# Designing a nanobody against cytochrome c6

The target is cytochrome c6 from Euglena gracilis.

Target sequence: GGADVFADNCSTCHVNGGNVISAGKVLSKTAIEEYLDGGYTKEAIEYQVRNGKGPMPAWEGVLSEDEIVAVTDYVYTQAGGAWANVS

Starting nanobody (numbered sequentially along the chain): DVQLQASGGGSVQAGGSLRLSCVASQNVSSFDSLGWYRQVPGSQRERVALIILDLISYAGSVEGRFTISRDNAKNSIYLQMNNLKPEDSAVYYCRAQNDGSYWGQGTQVTVSS

The two are predicted to dock like this:
Amino acid sequence: GGADVFADNCSTCHVNGGNVISAGKVLSKTAIEEYLDGGYTKEAIEYQVRNGKGPMPAWEGVLSEDEIVAVTDYVYTQAGGAWANVS
Amino acid sequence: DVQLQASGGGSVQAGGSLRLSCVASQNVSSFDSLGWYRQVPGSQRERVALIILDLISYAGSVEGRFTISRDNAKNSIYLQMNNLKPEDSAVYYCRAQNDGSYWGQGTQVTVSS
Repeated sequence: GGADVFADNCSTCHVNGGNVISAGKVLSKTAIEEYLDGGYTKEAIEYQVRNGKGPMPAWEGVLSEDEIVAVTDYVYTQAGGAWANVS
Repeated sequence: DVQLQASGGGSVQAGGSLRLSCVASQNVSSFDSLGWYRQVPGSQRERVALIILDLISYAGSVEGRFTISRDNAKNSIYLQMNNLKPEDSAVYYCRAQNDGSYWGQGTQVTVSS
């Protein structure tokens, strides 16, 4: 599921919803609303996963469609919940 | 335009080693992300190893057995593959990414049991 996809592919840089590459661009709802084009939406998160940005690799064609949807849903849920207070 | 040329594939017995090379047509230090991916026919490409700025990340299935590295003087990235298993058989592709994304043509690795 989405948690497994995240653990396998994303957690190296986004451990515990943080960001070890770009300080402040963490995966909390508040941070995502501020830095992500399109704000805190599944559509904006999915776009970033597919296309990458700067040091974040594009995952289109590497993760399956189901995996992209699952990890997007996971990030969205965690950003509004468990990761809401990450700084 | 950026071109990547991958080489070093071949056939090897399980437990063996291979080293893959990928030569870029421009300085590899100009990319934000460099990596190796692999693909088995009928499946999508999967991540094997990435260098993202100074951070290195491996797929769980290869961690401890594969090592990614780069040589800026030779505009090259490498994948040292040790203790190879039949499930490592695939076409291996190198990738470099900045504003654009560039792929090599692939090199076949076949591991016999």

All structures and binding effects described here are computed rather than measured, so however plausible, they remain predictions.

## CDR2 and its neighboring loops

What happens to binding if we go with I56H/R95M in the binder?

Result: Predicted binding gets weaker. These replacements put histidine in CDR2 and remove a positive charge from CDR3. Neither the starting nanobody nor this variant has a reliably modelled position on the target, so contacts cannot explain the difference. The starting design remains the parent sequence, the best so far.

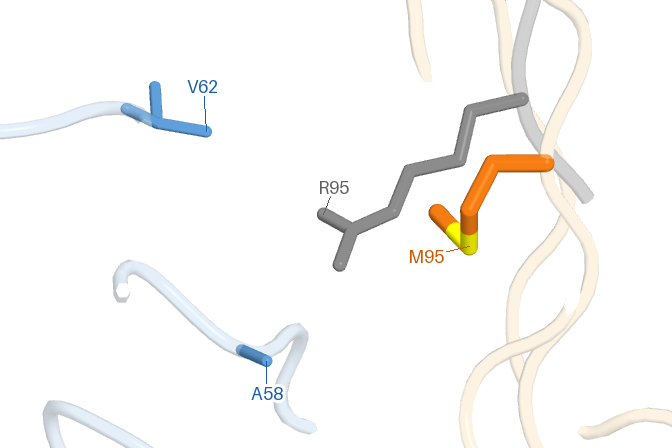
R95M near target Ala58 and Val62, with the old side chain gray, the new one orange and the target's residues blue. These views use one predicted model apiece and draw its polar contacts as dashes; the text counts only contacts that most of the models share.

How does the I52V/S57D variant fare against the target compared with the parent sequence?

Result: It is predicted to fare better, and a credible pose emerges. In CDR2, the smaller Val52 rests against the target's Ile21 and Pro55, while Asp57 lies against target Thr12 and hydrogen-bonds to it. Nonpolar surfaces meet, and a carboxylate finds a polar partner. Either replacement or both could be responsible, and both enter the parent sequence.

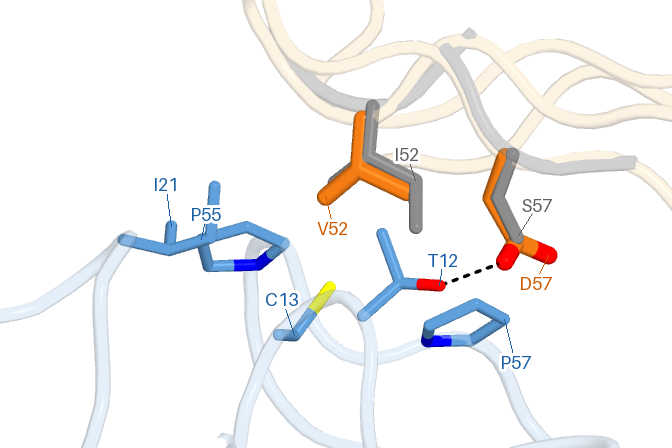
I52V/S57D with target Thr12, Cys13, Ile21, Pro55 and Pro57.

## CDR1 and CDR3 at the target's proline loop

Does S33E weaken the interaction between the binder and the target?

Result: Yes, it weakens the predicted interaction. Ser33 in CDR1 only grazes the target's Pro55 and Pro57, whereas glutamate presses against Pro57 alone. The extra contact may come at the cost of placing a charge beside a nonpolar ring. Serine stays.

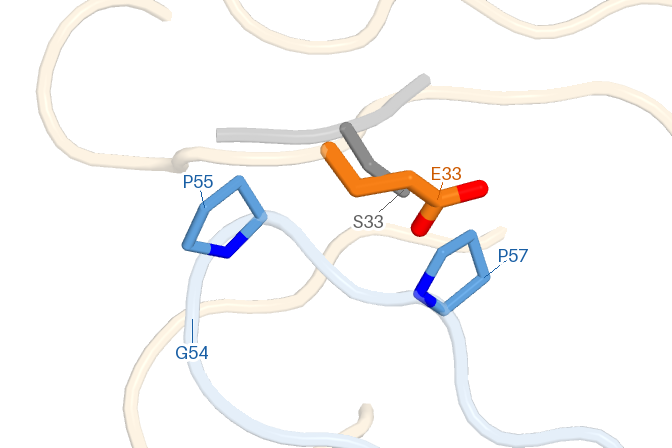
S33E beside target Gly54, Pro55 and Pro57.

What happens to binding with D32M/R95L?

Result: Predicted binding gets much weaker, and the pose becomes uncertain. In the parent sequence, Asp32 in CDR1 sits against target Gly54 and Pro55, and Arg95 in CDR3 hydrogen-bonds to the backbone of target Ala58. Leucine's side chain cannot make that bond, though methionine may also contribute to the loss. The pair is dropped.

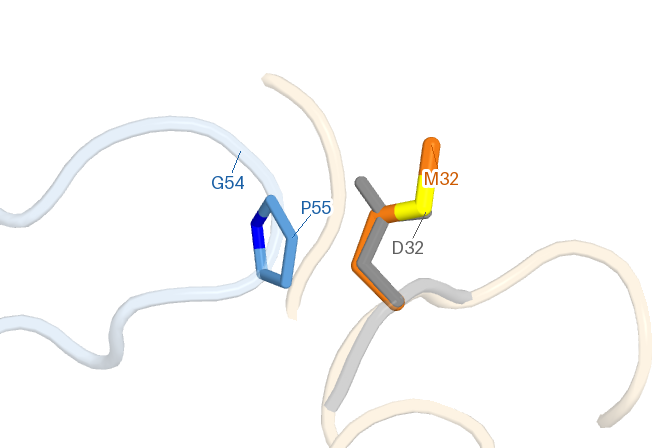
D32M laid onto the parent sequence's pose, beside target Gly54 and Pro55.

## Across the CDR2 edge and the central contacts

How does the I56V variant compare with the parent sequence?

Result: It fares about equally in the prediction. Isoleucine and the shorter valine both just brush target Thr12, so trimming this CDR2 side chain seems to remove little that matters. Ile56 stays.

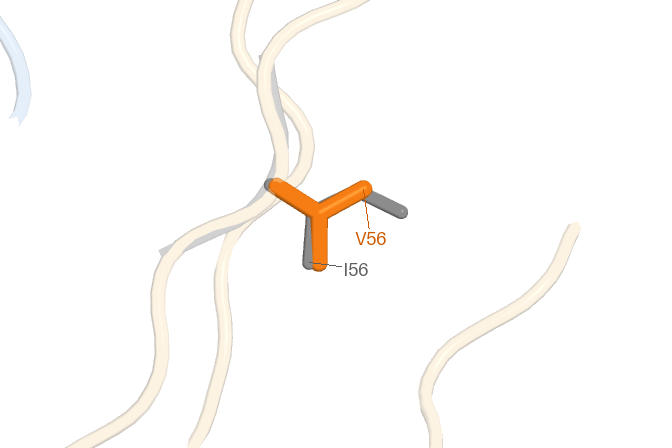
I56V, with no target residue close enough to be drawn.

Does S33D/Q97T weaken the interaction?

Result: Yes, it greatly weakens the modelled interaction, leaving no dependable pose. The parent's Gln97 in CDR3 hydrogen-bonds to the backbone of target Met56 and Ala58 and leans on Pro57. Threonine may be too short to do the same, while Asp33 brings a charge to where serine skims the target's prolines. The two effects cannot be separated, and neither replacement is kept.

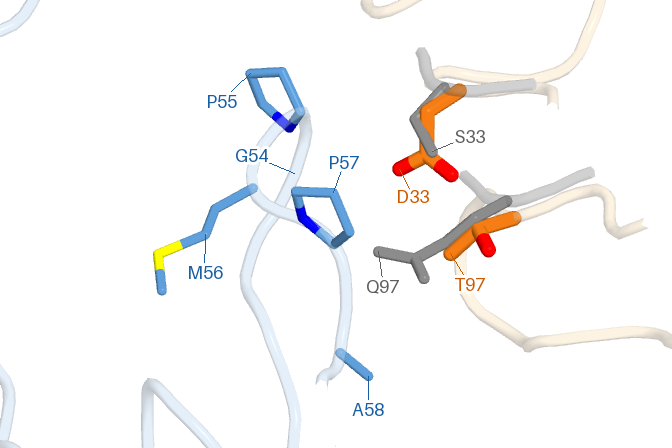
S33D/Q97T along the target stretch from Gly54 to Ala58.

What happens to binding if we choose I56F?

Result: Very little; predicted binding is roughly unchanged. Like isoleucine, phenylalanine makes only glancing contact with target Thr12. Elsewhere, the binder's framework Gln44 trades a hydrogen bond to the backbone of target Leu63 for packing against that residue, and binder Arg95 settles against target Ala58. Position 56 appears tolerant of size, and the parent sequence stands.

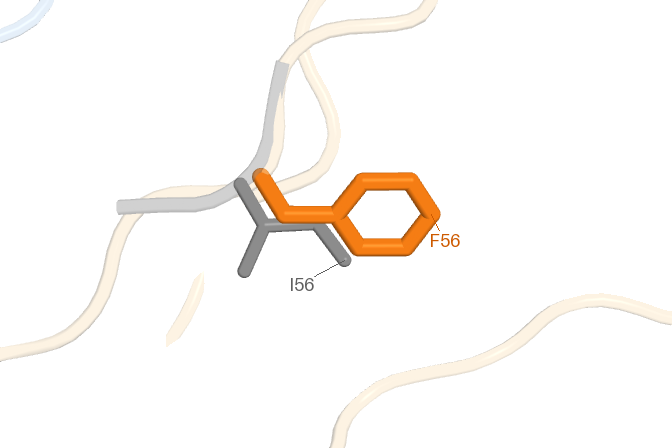
I56F, with no target residue near enough to appear.

How does the L50Y/R95W variant fare against the target?

Result: It is predicted to fare far worse, with no clear placement on the target. The parent's Leu50 in CDR2 lightly touches target Pro57 and Trp59, and Arg95 bonds to the backbone of target Ala58. Large aromatic rings could crowd this region or disrupt that bond, but the paired change does not show which matters. Both are discarded.

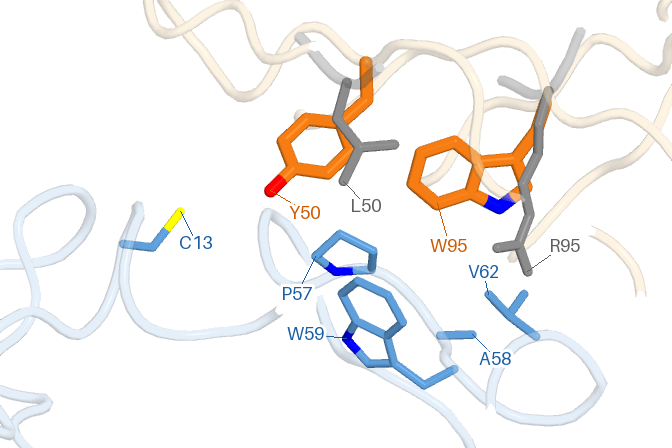
L50Y/R95W with target Cys13, Pro57, Ala58, Trp59 and Val62.

## The nonpolar patch around target Ile21 and Pro55

Does D32L/L55Q weaken the interaction between binder and target?

Result: Yes, the predicted interaction is much weaker, and the pose is no longer trustworthy. The parent's Leu55 in CDR2 nestles against target Thr12, Cys13 and Ile21, a largely nonpolar surface that probably suits glutamine's amide less well. Asp32, which contacts target Gly54 and Pro55, is replaced at the same time and may share responsibility. Neither change carries forward.

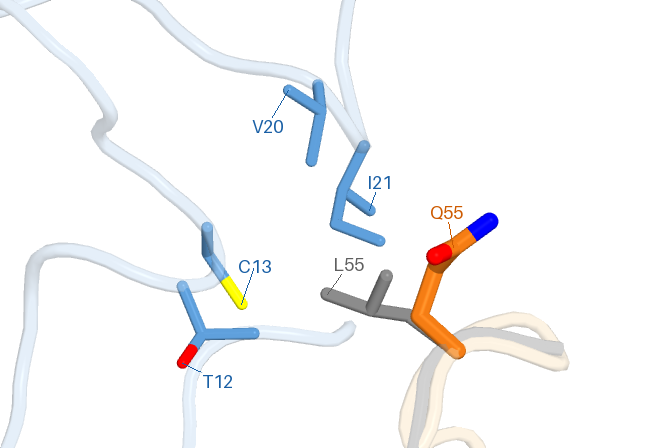
L55Q laid onto the parent sequence's pose, with target Thr12, Cys13, Val20 and Ile21.

What happens to binding with D32V/L53N?

Result: Predicted binding gets weaker. Val32 keeps aspartate's contacts with target Gly54 and Pro55. In CDR2, however, Leu53 covers target Ile21 and Pro55, whereas Asn53 only brushes Ile21. The lost nonpolar packing is a plausible cause, although an effect of Val32 cannot be excluded. The parent sequence is retained.

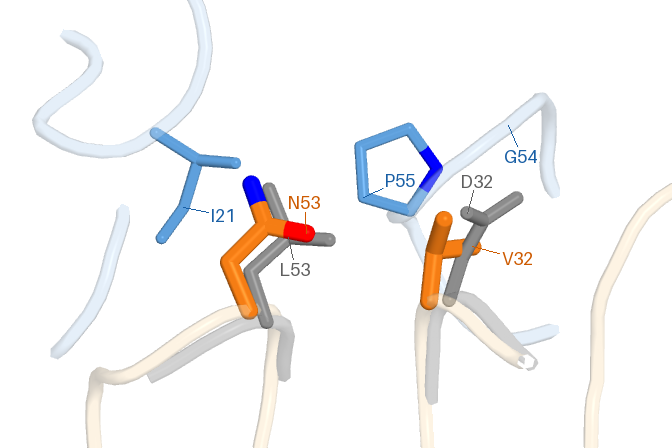
D32V/L53N beside target Ile21, Gly54 and Pro55.

How does the L53I variant compare with the parent sequence?

Result: It fares better in the prediction. Isoleucine stays against target Pro55 but gives up leucine's contact with Ile21, so the contacts alone do not explain the gain. Equally large and nonpolar, it branches closer to the backbone, which might suit the loop's shape. Ile53 joins the parent sequence.

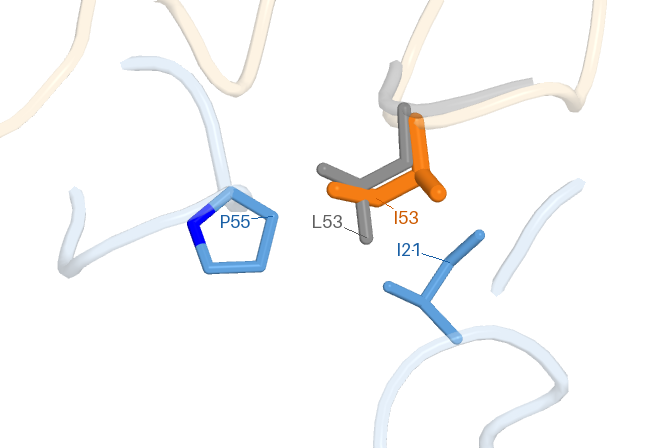
L53I beside target Ile21 and Pro55.

## The target backbone and the CDR2 contacts

Does R95D weaken the interaction?

Result: Yes, it weakens the computed interaction. Arginine hydrogen-bonds to the backbone of target Ala58, whereas the short, negative aspartate makes no lasting contact with the target. Binder Gln97 also loses its bond to the backbone of target Met56. This single replacement suggests that arginine's reach and hydrogen-bond donors matter, and Arg95 stays.

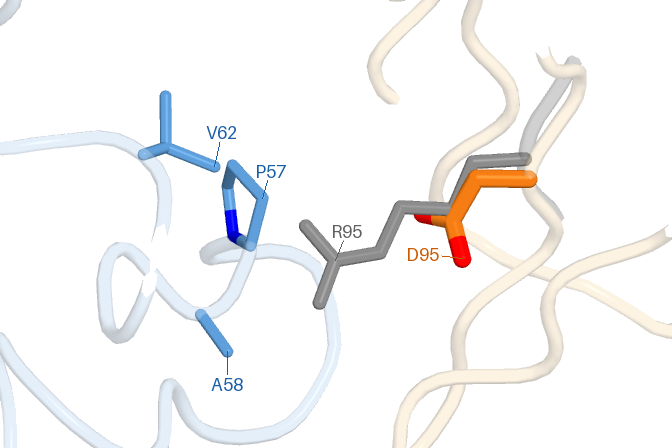
R95D near target Pro57, Ala58 and Val62.

What happens to binding if we go with V52H/L55R?

Result: Predicted binding gets far weaker, and no convincing pose remains. The parent's Val52 meets target Ile21 and Pro55, and its Leu55 meets target Thr12, Cys13 and Ile21. A polar ring and a long, charged side chain are probably poor substitutes on this patch, though their separate costs are unknown. The variant is set aside.

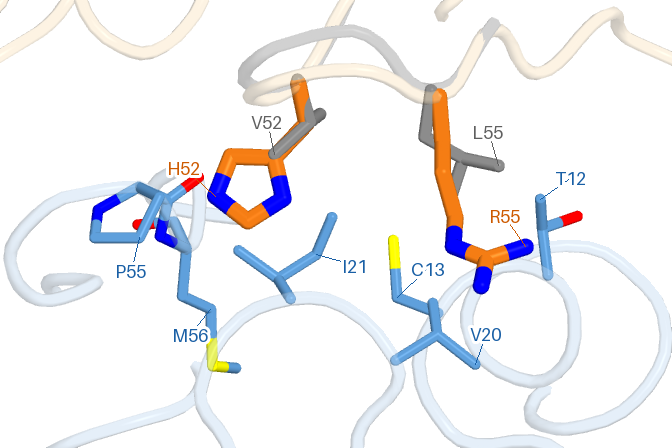
V52H/L55R laid onto the parent sequence's pose, with target Thr12, Cys13, Val20, Ile21, Pro55 and Met56.

How does the S33N/I56F variant fare against the target?

Result: It is predicted to fare better. Where serine barely reaches the target's prolines, Asn33 hydrogen-bonds to the backbone of Pro55 and packs against Pro57, without bringing a charge. Binder Gln97 does lose its bond to the backbone of target Met56. Phe56 still only skims target Thr12, and I56F alone made little difference in an earlier parent sequence, so Asn33 is the likelier source of the gain. Both carry forward.

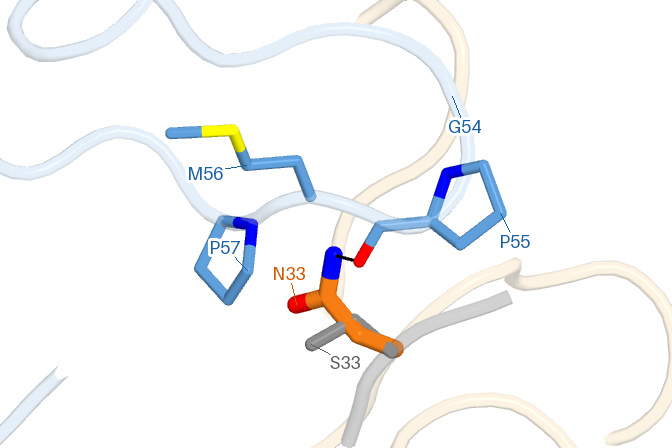
S33N beside target Gly54, Pro55, Met56 and Pro57.

Does R95Y weaken the interaction between binder and target?

Result: Yes, it sharply weakens the predicted interaction, and the binder has no reliable pose. Tyrosine can donate a hydrogen bond, but its rigid ring may be unable to reproduce arginine's approach to the backbone of target Ala58. Since the oppositely charged aspartate was less damaging against its own parent sequence, shape probably matters as well as charge. Arg95 is retained.

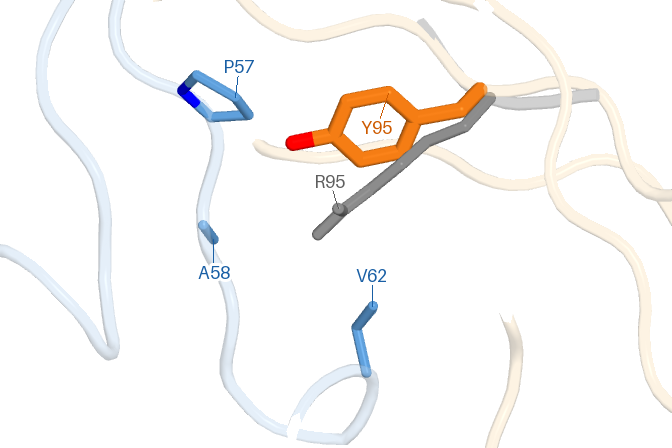
R95Y near target Pro57, Ala58 and Val62.

What happens to binding with L55G/D57G?

Result: Predicted binding gets much weaker, leaving the pose unresolved. Glycines remove both the Leu55 side chain, which lies against target Thr12, Cys13 and Ile21, and the Asp57 side chain, whose residue hydrogen-bonds to Thr12. They may also make CDR2 more flexible. The loss cannot be assigned to either position, and both parent residues stay.

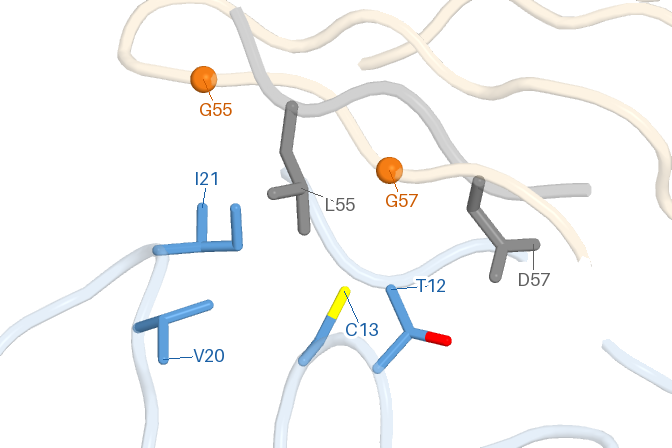
L55G/D57G with target Thr12, Cys13, Val20 and Ile21.

How does the N33V variant compare with the parent sequence?

Result: It fares better in the prediction. Valine gives up asparagine's hydrogen bond to the backbone of target Pro55 but packs against both Pro55 and Pro57. Binder Leu50 now rests on target Pro57 too, while binder Gln97 gains a bond to the backbone of target Gly54 and recovers the one to Met56. A compact nonpolar side chain seems to suit the proline rings and let its neighbors seat more closely. Val33 is kept.

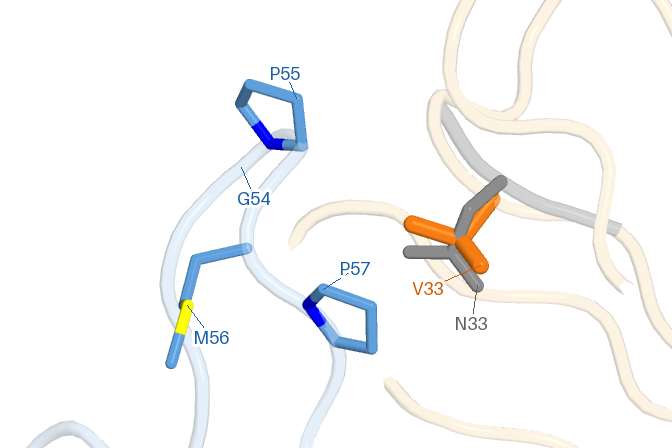
N33V beside target Gly54, Pro55, Met56 and Pro57.

## What this target wants from a binder

The best design carries S33V/I52V/L53I/I56F/S57D relative to the start. It is predicted to bind far better than the starting nanobody, with a confidently modelled interface.

Final sequence: DVQLQASGGGSVQAGGSLRLSCVASQNVSSFDVLGWYRQVPGSQRERVALIVIDLFDYAGSVEGRFTISRDNAKNSIYLQMNNLKPEDSAVYYCRAQNDGSYWGQGTQVTVSS

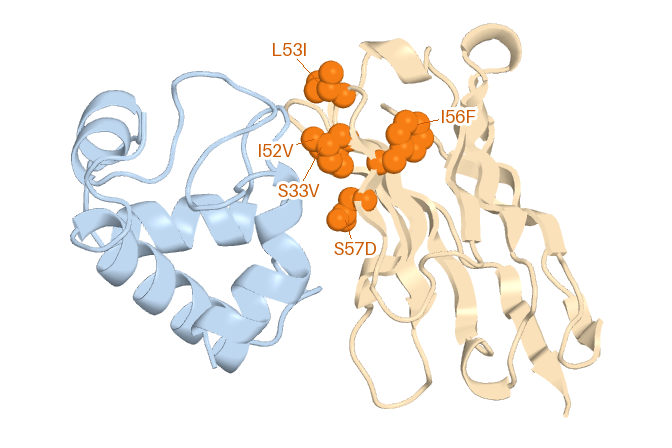
The whole final complex, with the target pale blue, the binder pale orange and side chains that differ from the start as orange spheres.

The predictions favor compact nonpolar side chains over the target's Pro55, Pro57 and Ile21. Binder Val33 spans the prolines, Leu50 meets Pro57, Val52 covers Ile21 and Pro55, and Ile53 rests on Pro55. Leu55 extends this surface to target Thr12 and Cys13. Single replacements support Val33 and Ile53 directly, while evidence for the others comes from contacts and paired changes.

Around this patch, the predictions favor polar side chains that reach hydrogen-bonding partners. Binder Arg95 bonds to the backbone of target Ala58, Gln97 to the backbone of Gly54, Met56 and Ala58, and Asp57 to Thr12. Binder Asp32 lies against target Gly54 and Pro55, though it was never replaced alone.

The framework also contributes to the modelled interface, at positions that were not varied. Binder Tyr37 contacts target Val62. Gln44 bonds to the backbone of target Val62 and Leu63 and packs against Leu63 and Ser64, while Arg47 bonds to target Asn9 and the backbone of Asp8 and lies against Trp59.

The predictions argue against negative charge at binder position 33 and against replacing Arg95. More tentatively, they disfavor polar substitutes at 52, 53 and 55, glycines at 55 and 57, and shortening Gln97. Position 56 is more forgiving, with valine, isoleucine and phenylalanine predicted to serve about equally well.